The target is the putative monooxygenase ycnE from Bacillota.

Target sequence: MITIIAKFNVLNGSVDEFKKCAVNVVRDTRKEKGNLAYKIYQSREDATKFTFIEEWLNDTAIEQHNNAKHFLQFLEDIKPLTEGDVQIEQLIKVPSVFC

Starting nanobody, numbered sequentially along the chain: EVQLVESGGGLVKPGGSLRLSCAASGFNIRVNTMAWFRQAPGKEREFVSAIFFLDRTSYARSVKGRFTISRDNAKNSLYLQMNSLRAEDTAVYYCAAIDYLRRTTDPTKYDYWGQGTLVTVSS

Folding the sequences together gives this model.
Amino acid sequence: MITIIAKFNVLNGSVDEFKKCAVNVVRDTRKEKGNLAYKIYQSREDATKFTFIEEWLNDTAIEQHNNAKHFLQFLEDIKPLTEGDVQIEQLIKVPSVFC
Amino acid sequence: EVQLVESGGGLVKPGGSLRLSCAASGFNIRVNTMAWFRQAPGKEREFVSAIFFLDRTSYARSVKGRFTISRDNAKNSLYLQMNSLRAEDTAVYYCAAIDYLRRTTDPTKYDYWGQGTLVTVSS
Repeated sequence: MITIIAKFNVLNGSVDEFKKCAVNVVRDTRKEKGNLAYKIYQSREDATKFTFIEEWLNDTAIEQHNNAKHFLQFLEDIKPLTEGDVQIEQLIKVPSVFC
Repeated sequence: EVQLVESGGGLVKPGGSLRLSCAASGFNIRVNTMAWFRQAPGKEREFVSAIFFLDRTSYARSVKGRFTISRDNAKNSLYLQMNSLRAEDTAVYYCAAIDYLRRTTDPTKYDYWGQGTLVTVSS
């Protein structure tokens, strides 16, 4: 199981359109067999900051997602709505019992 | 197996233009980090340009404003449009790639490399 954190900076004035794009990609991504969770959050401190929190079965699931038409379309749609770097990190859970 | 194959090098006069191509196989260029590096005779390999996630780009100061990096997802190919070429741009140009988590201009961090294509800028 792999967790992905992806953080986007949305242009002021593009927040509503970004939300529409994000809701659509969330809906379609949740249909992917290897997707365990896919959620979009808006920062309480800065309305232009958004975070995806994602959970995937394995690397194969992530690769399939990265090639999916709905994801590639989402990327094209949000390019003009966003600025700066996208911060992306892959995480694995630290087990409660480490052995 | 990942393969990167450069093409489009050649001889060009100063002030001219050239477009380099890099065809990728076994590697998804649509989301991953792609870059161009170059190596002149007797010099170390140096950063030219990179394209990152969401097509965010970076350029070496010496080429900014003259070179443009782009990619064509349908052809799984990376491009470098080189305008206003100078004698100093003469080098072997290399296509390189690394996963989308890595955003770096350090050649030692790139996992995949092409064989190179020679660009000669001469009168």

All structures and binding effects here are predictions from computer-generated interfaces, not measurements.

Would you expect R56Q, Y100V and L101Y together to loosen the binder's hold on the target? Yes, the predicted hold loosens. In the starting binder, R56 of CDR2 hydrogen-bonds to T82 and the G84 backbone in a target loop. In CDR3, Y100 and L101 rest on the target's strand residue I88, with L101 also reaching Q90. The variant cannot be placed reliably, so no single change takes the blame. The starting design remains the parent, the best so far, from which each variant is made.

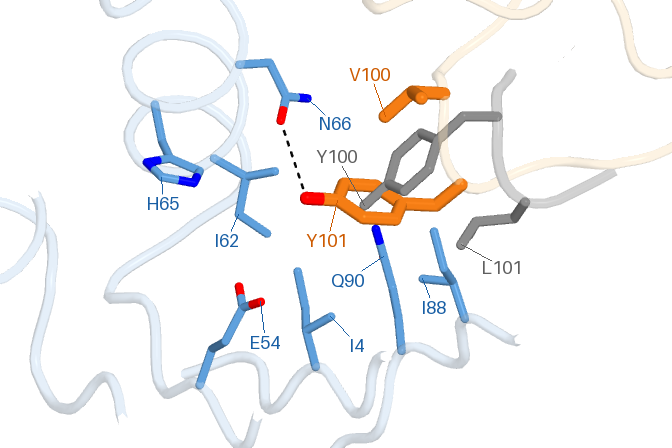
L101Y and Y100V near target I88 and Q90, with old side chains gray, new ones orange and target residues blue. The close-ups each come from a single predicted structure, whose polar contacts are dashed; the text goes by what most predictions agree on, which may be fewer bonds.

True or false: N28Y with R56S would cost the binder some binding. True, and the predicted loss is large. The parent's N28, in CDR1, hydrogen-bonds to target N67. No dependable pose emerges, but tyrosine is much bulkier than asparagine, and serine probably lacks the reach to replace R56 at the target loop.

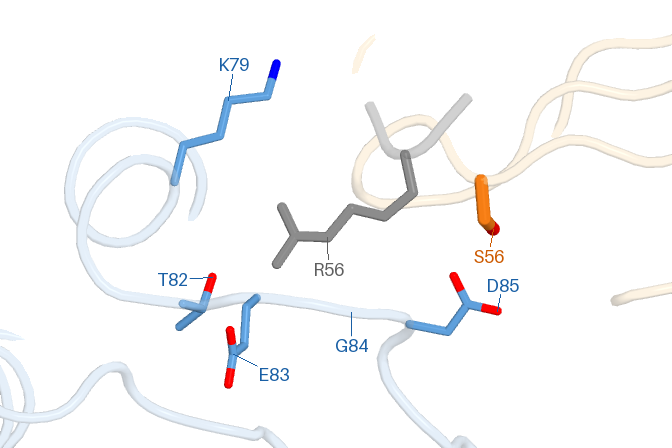
R56S beside target T82, E83 and G84.

Are N28T, R103T and T108D tolerated without loss of affinity? No, predicted affinity falls. In CDR3, R103 forms a salt bridge with target D85, while T108 makes no lasting contact. The variant's placement is uncertain, but removing a positive charge and adding a negative one plausibly suits this acidic target loop poorly.

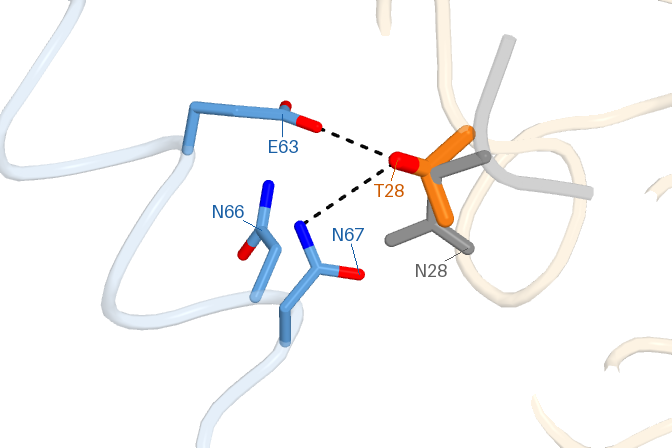
N28T near target N66 and N67.

Is the variant with R30Q and S58K worse at binding than the parent? No, it is predicted to be better, and both changes carry forward. In CDR1, Q30 lies against the target's helical L72 as arginine did, and its amide adds a hydrogen bond to E76. Binder position 58, in CDR2, has no steady contact before or after. Elsewhere, the binder's N28 gains a hydrogen bond to the target's N66 backbone, and its F53 meets target F8. The bond to E76 is a plausible contributor, though neither change is tested alone.

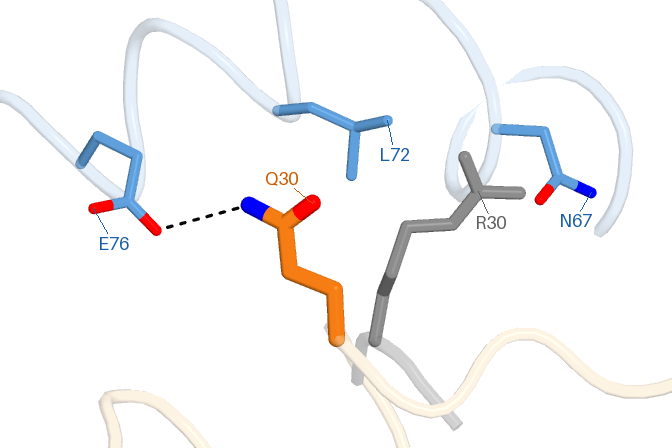
R30Q beside target L72 and E76.

What is your call on V31N, D55E and R103N: keep, cut, or indifferent? Cut; computed binding worsens sharply. The parent's V31, in CDR1, touches target N66, while D55 in CDR2 and R103 form salt bridges with target K79 and D85. Asparagine cannot supply the charge of R103, and glutamate lengthens the acid at 55, but without a credible pose these are only possible causes.

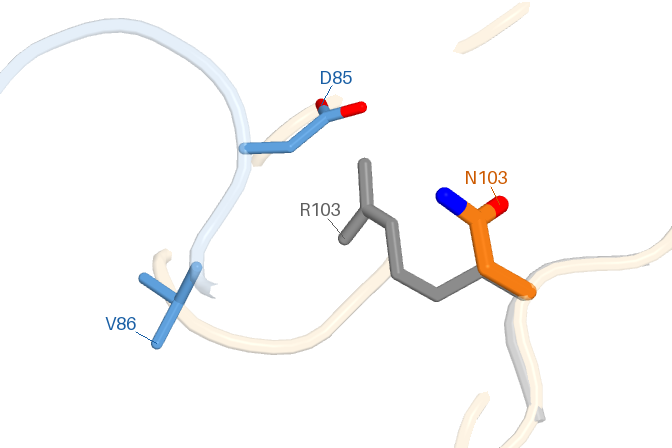
R103N near target D85 and V86, with the variant laid onto the parent's pose.

Is F53L with L101S harmful or helpful? Helpful, the predictions suggest, and this becomes the parent. In CDR2, F53 touches target F8, F71, L75, V86 and I88; leucine keeps only L75 and V86. The binder's S101 stays on target I88 but lets go of Q90. Its R56 settles against target G84, and its N28 loses the backbone bond to target N66. These mostly reduced contacts do not explain the gain, although leucine may fit the hydrophobic patch more comfortably than a rigid ring.

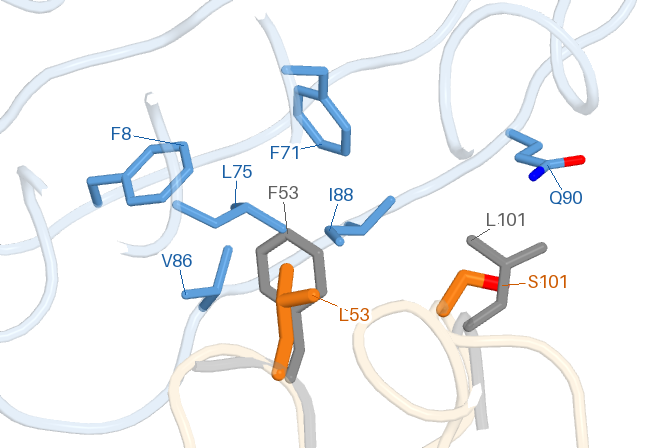
F53L and L101S among target F8, F71, L75, V86, I88 and Q90.

Would you expect I98V with S101L to loosen the binder's hold? No, the modelled hold is about the same, and the parent stays. Binder position 98, in CDR3, makes no stable contact with either side chain. Leucine at 101 regains target Q90 alongside I88, with no evident benefit in this pairing.

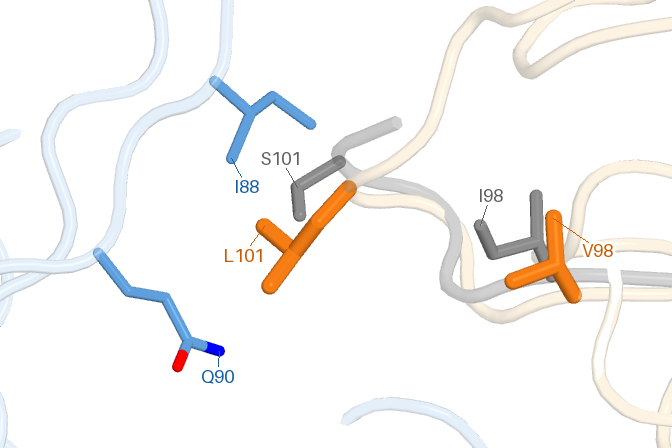
S101L and I98V, with target I88 and Q90.

True or false: Q30R with L54D would cost some binding. True; much of the predicted binding is lost. The parent's L54, in CDR2, nestles among target F8, L75, I78, K79 and V86, and its Q30 hydrogen-bonds to target E76 and the L72 backbone. The variant has no trustworthy pose. Putting a charge into that largely hydrophobic pocket is probably costly, and reverting position 30 may add to the damage.

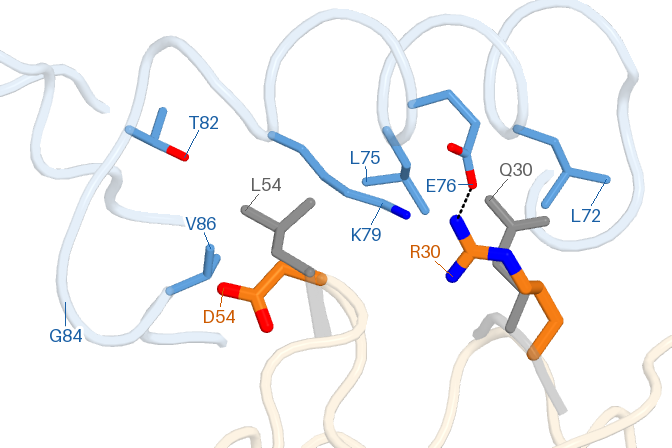
L54D and Q30R near target L72, L75, E76, K79 and V86.

Is R56P with D99N tolerated without loss of affinity? No, computed affinity drops. Proline at binder position 56 touches target D85 but cannot donate the hydrogen bonds arginine makes to T82 and G84, a likely reason for the loss. The binder's Q30 also stops packing against target L72. Position 99, in CDR3, only grazes target Q90 either way.

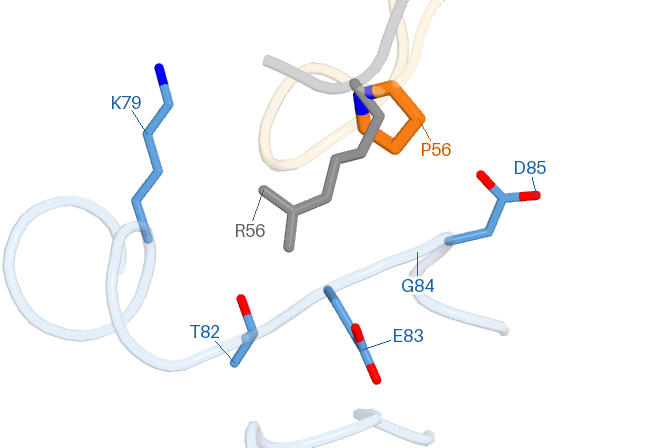
R56P beside target T82, E83, G84 and D85.

Is the variant with L54T, D55N and Y100L worse at binding than the parent? Yes, it is predicted to be far worse. Its contacts cannot be assigned with confidence. By inference, threonine is too small and polar for the pocket that binder L54 fills, and neutral asparagine forfeits the salt bridge to target K79. The ring resting on target I88 is gone as well.

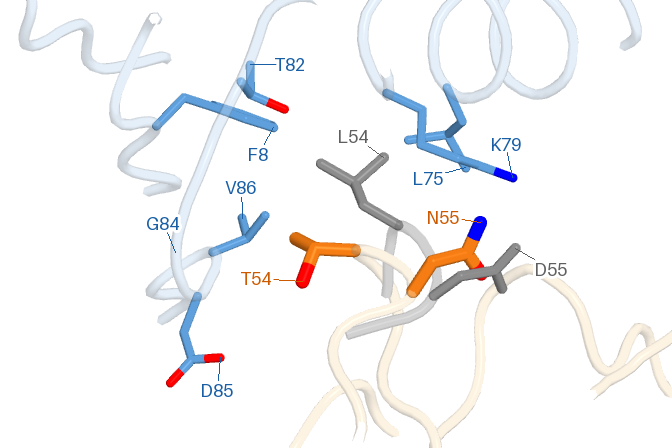
L54T and D55N near target F8, L75, K79 and V86, with the variant laid onto the parent's pose.

Keep, cut, or indifferent: how do you call D55R with R56S? Cut; predicted binding falls steeply. No reliable pose is found, but arginine at 55 would put a positive charge near the target's positive K79, while serine at 56 would probably give up the hydrogen bonds to target T82 and G84.

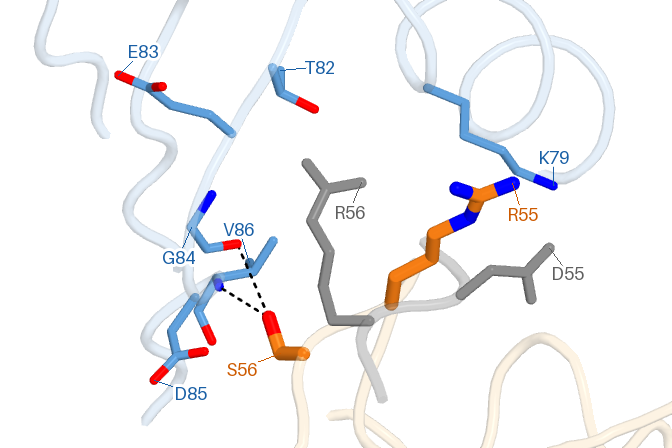
R56S and D55R near target K79, T82, E83 and G84.

Is S101L with R103S harmful or helpful? Harmful, according to the prediction. The binder's S103 merely brushes target D85 and V86, and the salt bridge disappears. Its L101 touches target I88 as serine did, while its Y100 shifts from I88 to Q90. Since S101L is tolerated alongside I98V, the missing arginine is the likelier cause.

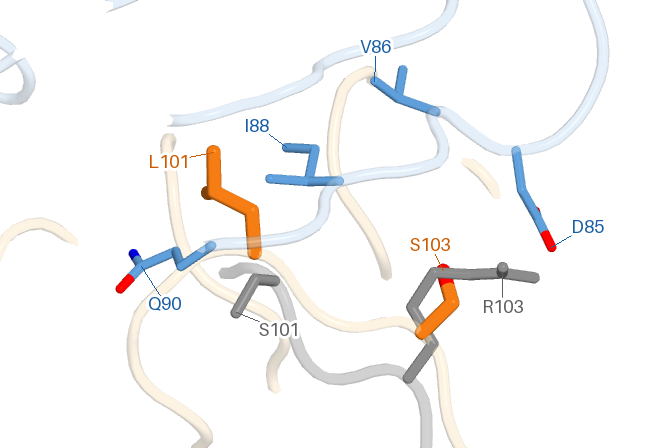
R103S and S101L beside target D85, V86, I88 and Q90.

Would you expect L54V, D55E and R56L to loosen the binder's hold? Yes, the computed hold is far looser. The variant yields no convincing pose, and each CDR2 change is suspect. Valine has less reach into the hydrophobic pocket, glutamate may misplace the charge facing target K79, and leucine's side chain cannot hydrogen-bond to the target loop.

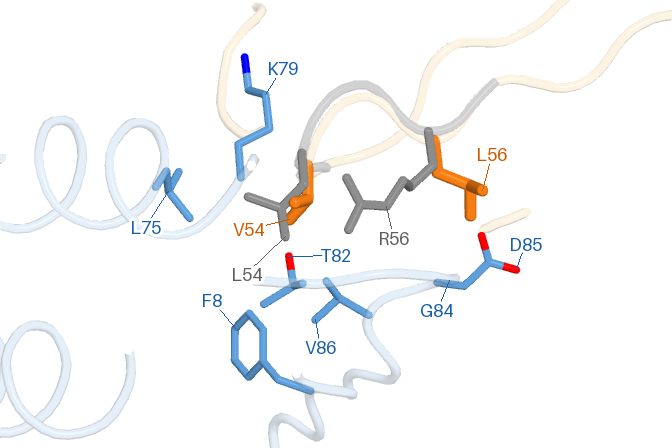
L54V and R56L near target F8, L75, T82 and G84, with the variant laid onto the parent's pose.

True or false: L53F with R103I would cost some binding. True, by a large predicted margin. The binder's F53 regains target F8, F71 and I88, and its N28 again bonds to the target's N66 backbone. Isoleucine at 103, however, loses the salt bridge to target D85 and finds no steady partner. Broader hydrophobic contact apparently does not make up for that, and the ring may itself be a burden.

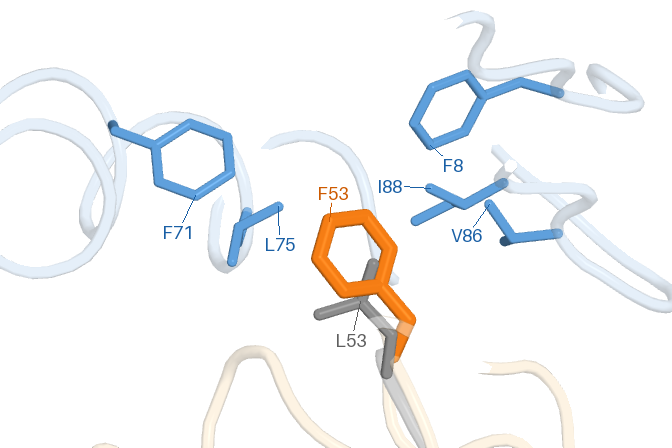
L53F among target F8, F71, L75, V86 and I88.

Are N28T, S101L and R103S tolerated without loss of affinity? No, affinity is predicted to fall. The binder's T28 turns a glancing contact with target N67 into a hydrogen bond, and its L101 covers target I88 and Q90. But its S103 leaves target D85 without the salt bridge, and its D55 no longer packs against target K79. Those losses seem to outweigh the additions.

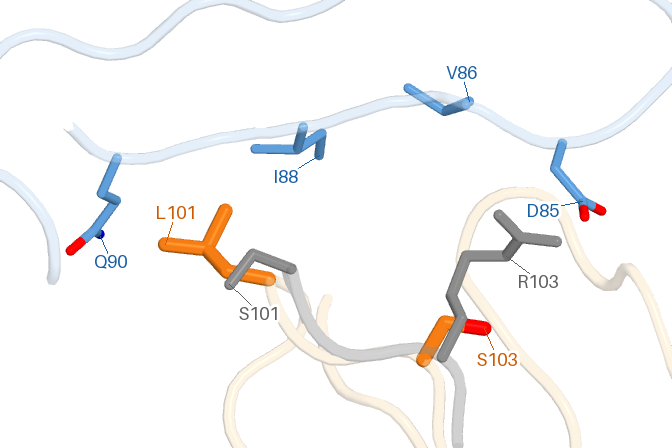
S101L and R103S near target D85, V86, I88 and Q90.

Is the variant with L53F, S101L and R103S worse at binding than the parent? Yes, far worse in the prediction. The binder's F53 and L101 both spread over more of the target, while its S103 loses target D85. Only L53F separates this from the earlier S101L and R103S variant, which suffers less. At least in this setting, leucine is favored at 53 despite touching less.

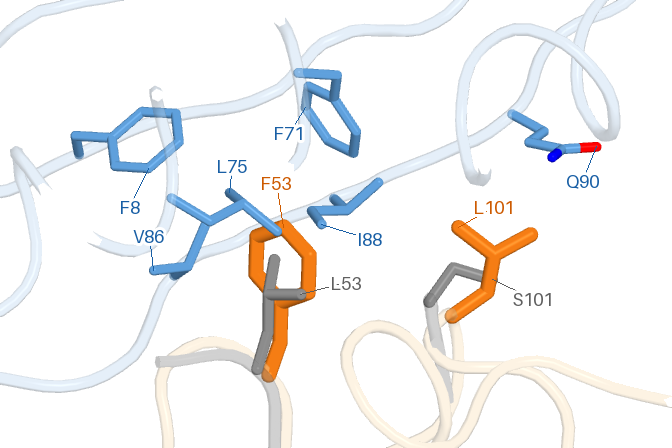
L53F and S101L among target F8, F71, L75, I88 and Q90.

What is your call on N32M, T33N and S101L: keep, cut, or indifferent? Keep; predicted binding improves, and all three changes enter the parent. Where serine touches only target I88, L101 now also reaches I4 and Q90 on the strands, and the binder's Y100 gains target F71. Positions 32 and 33, in CDR1, have no steady target contact before or after. They may help indirectly by shaping the binder's loops, since S101L brings no gain in its other combinations.

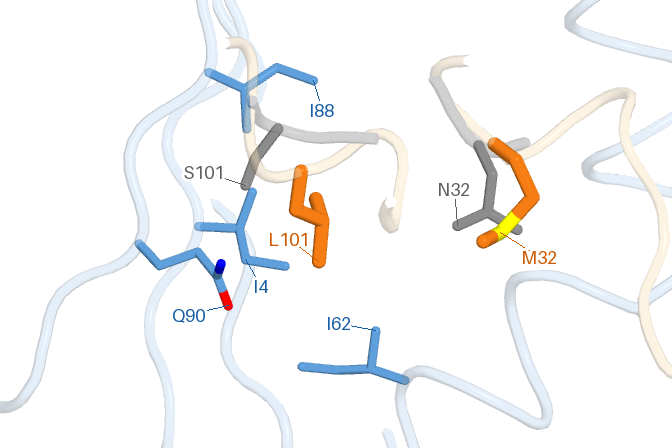
S101L and N32M, with target I4, I62, I88 and Q90.

Is N28H with V31I harmful or helpful? Neither, as far as the prediction shows, so the parent stays. The binder's H28 lies against target N67 and L72, which asparagine only skims. Its I31 keeps target N66 but loses valine's contact with F71. The gain and the loss may cancel.

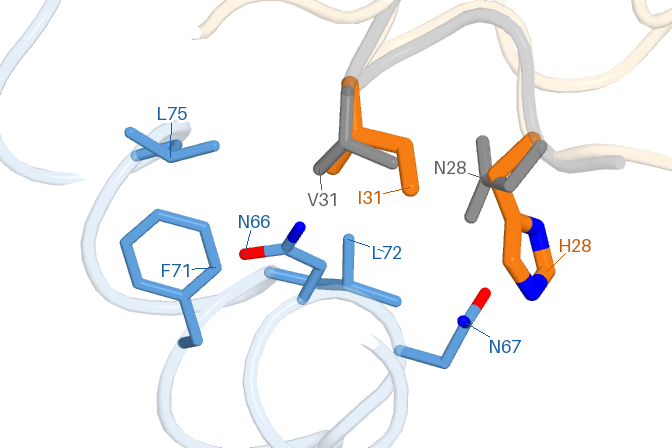
V31I and N28H near target N66, N67, F71 and L72.

Would you expect N28V with V31Y to loosen the binder's hold? Yes, the predicted hold loosens greatly. The binder's V28 rests on target L72, and its Y31 keeps target N66 and hydrogen-bonds to N67 but gives up F71. Its L54 also loses touch with target K79. The bulky tyrosine may nudge the binder out of position, though the contacts alone do not account for so large a drop.

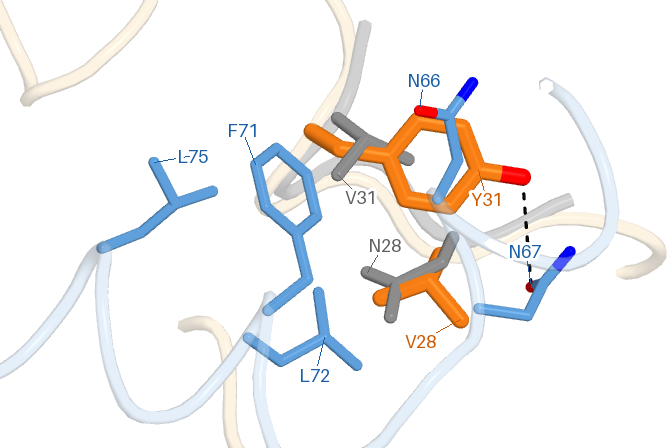
V31Y and N28V near target N66, N67, F71 and L72.

The best design overall carries R30Q, N32M, T33N, F53L and S58K, with position 101 back at its original leucine. It is predicted to bind far better than the starting design, and its interface is modelled with moderate confidence.

Final sequence: EVQLVESGGGLVKPGGSLRLSCAASGFNIQVMNMAWFRQAPGKEREFVSAIFLLDRTKYARSVKGRFTISRDNAKNSLYLQMNSLRAEDTAVYYCAAIDYLRRTTDPTKYDYWGQGTLVTVSS

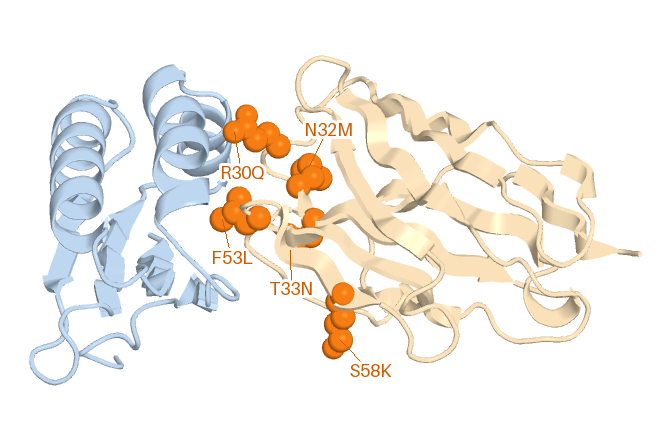
The final complex, with the target pale blue, the binder pale orange and side chains that differ from the start as orange spheres.

Against this target, the predictions favor a hydrophobic center with matched polar partners around it. On the binder, leucines at 53 and 54 cover the patch around target L75 and V86, Y100 lies against target N66, F71 and I88, and L101 extends across the strands, although serine also serves there. At the rim, they favor aspartate at 55 for target K79, arginine at 56 for the target's T82 to G84 loop, and arginine at 103 for target D85. The binder's Q30 and framework N73 hydrogen-bond to target E76, and a modest aliphatic side chain suits position 31.

The predictions disfavor a smaller or polar residue at 54, phenylalanine at 53, any tested replacement of D55, R56 or R103, and probably a large ring at 31. These preferences come from combined changes, so each carries some doubt, and added contacts alone are a poor guide to predicted binding.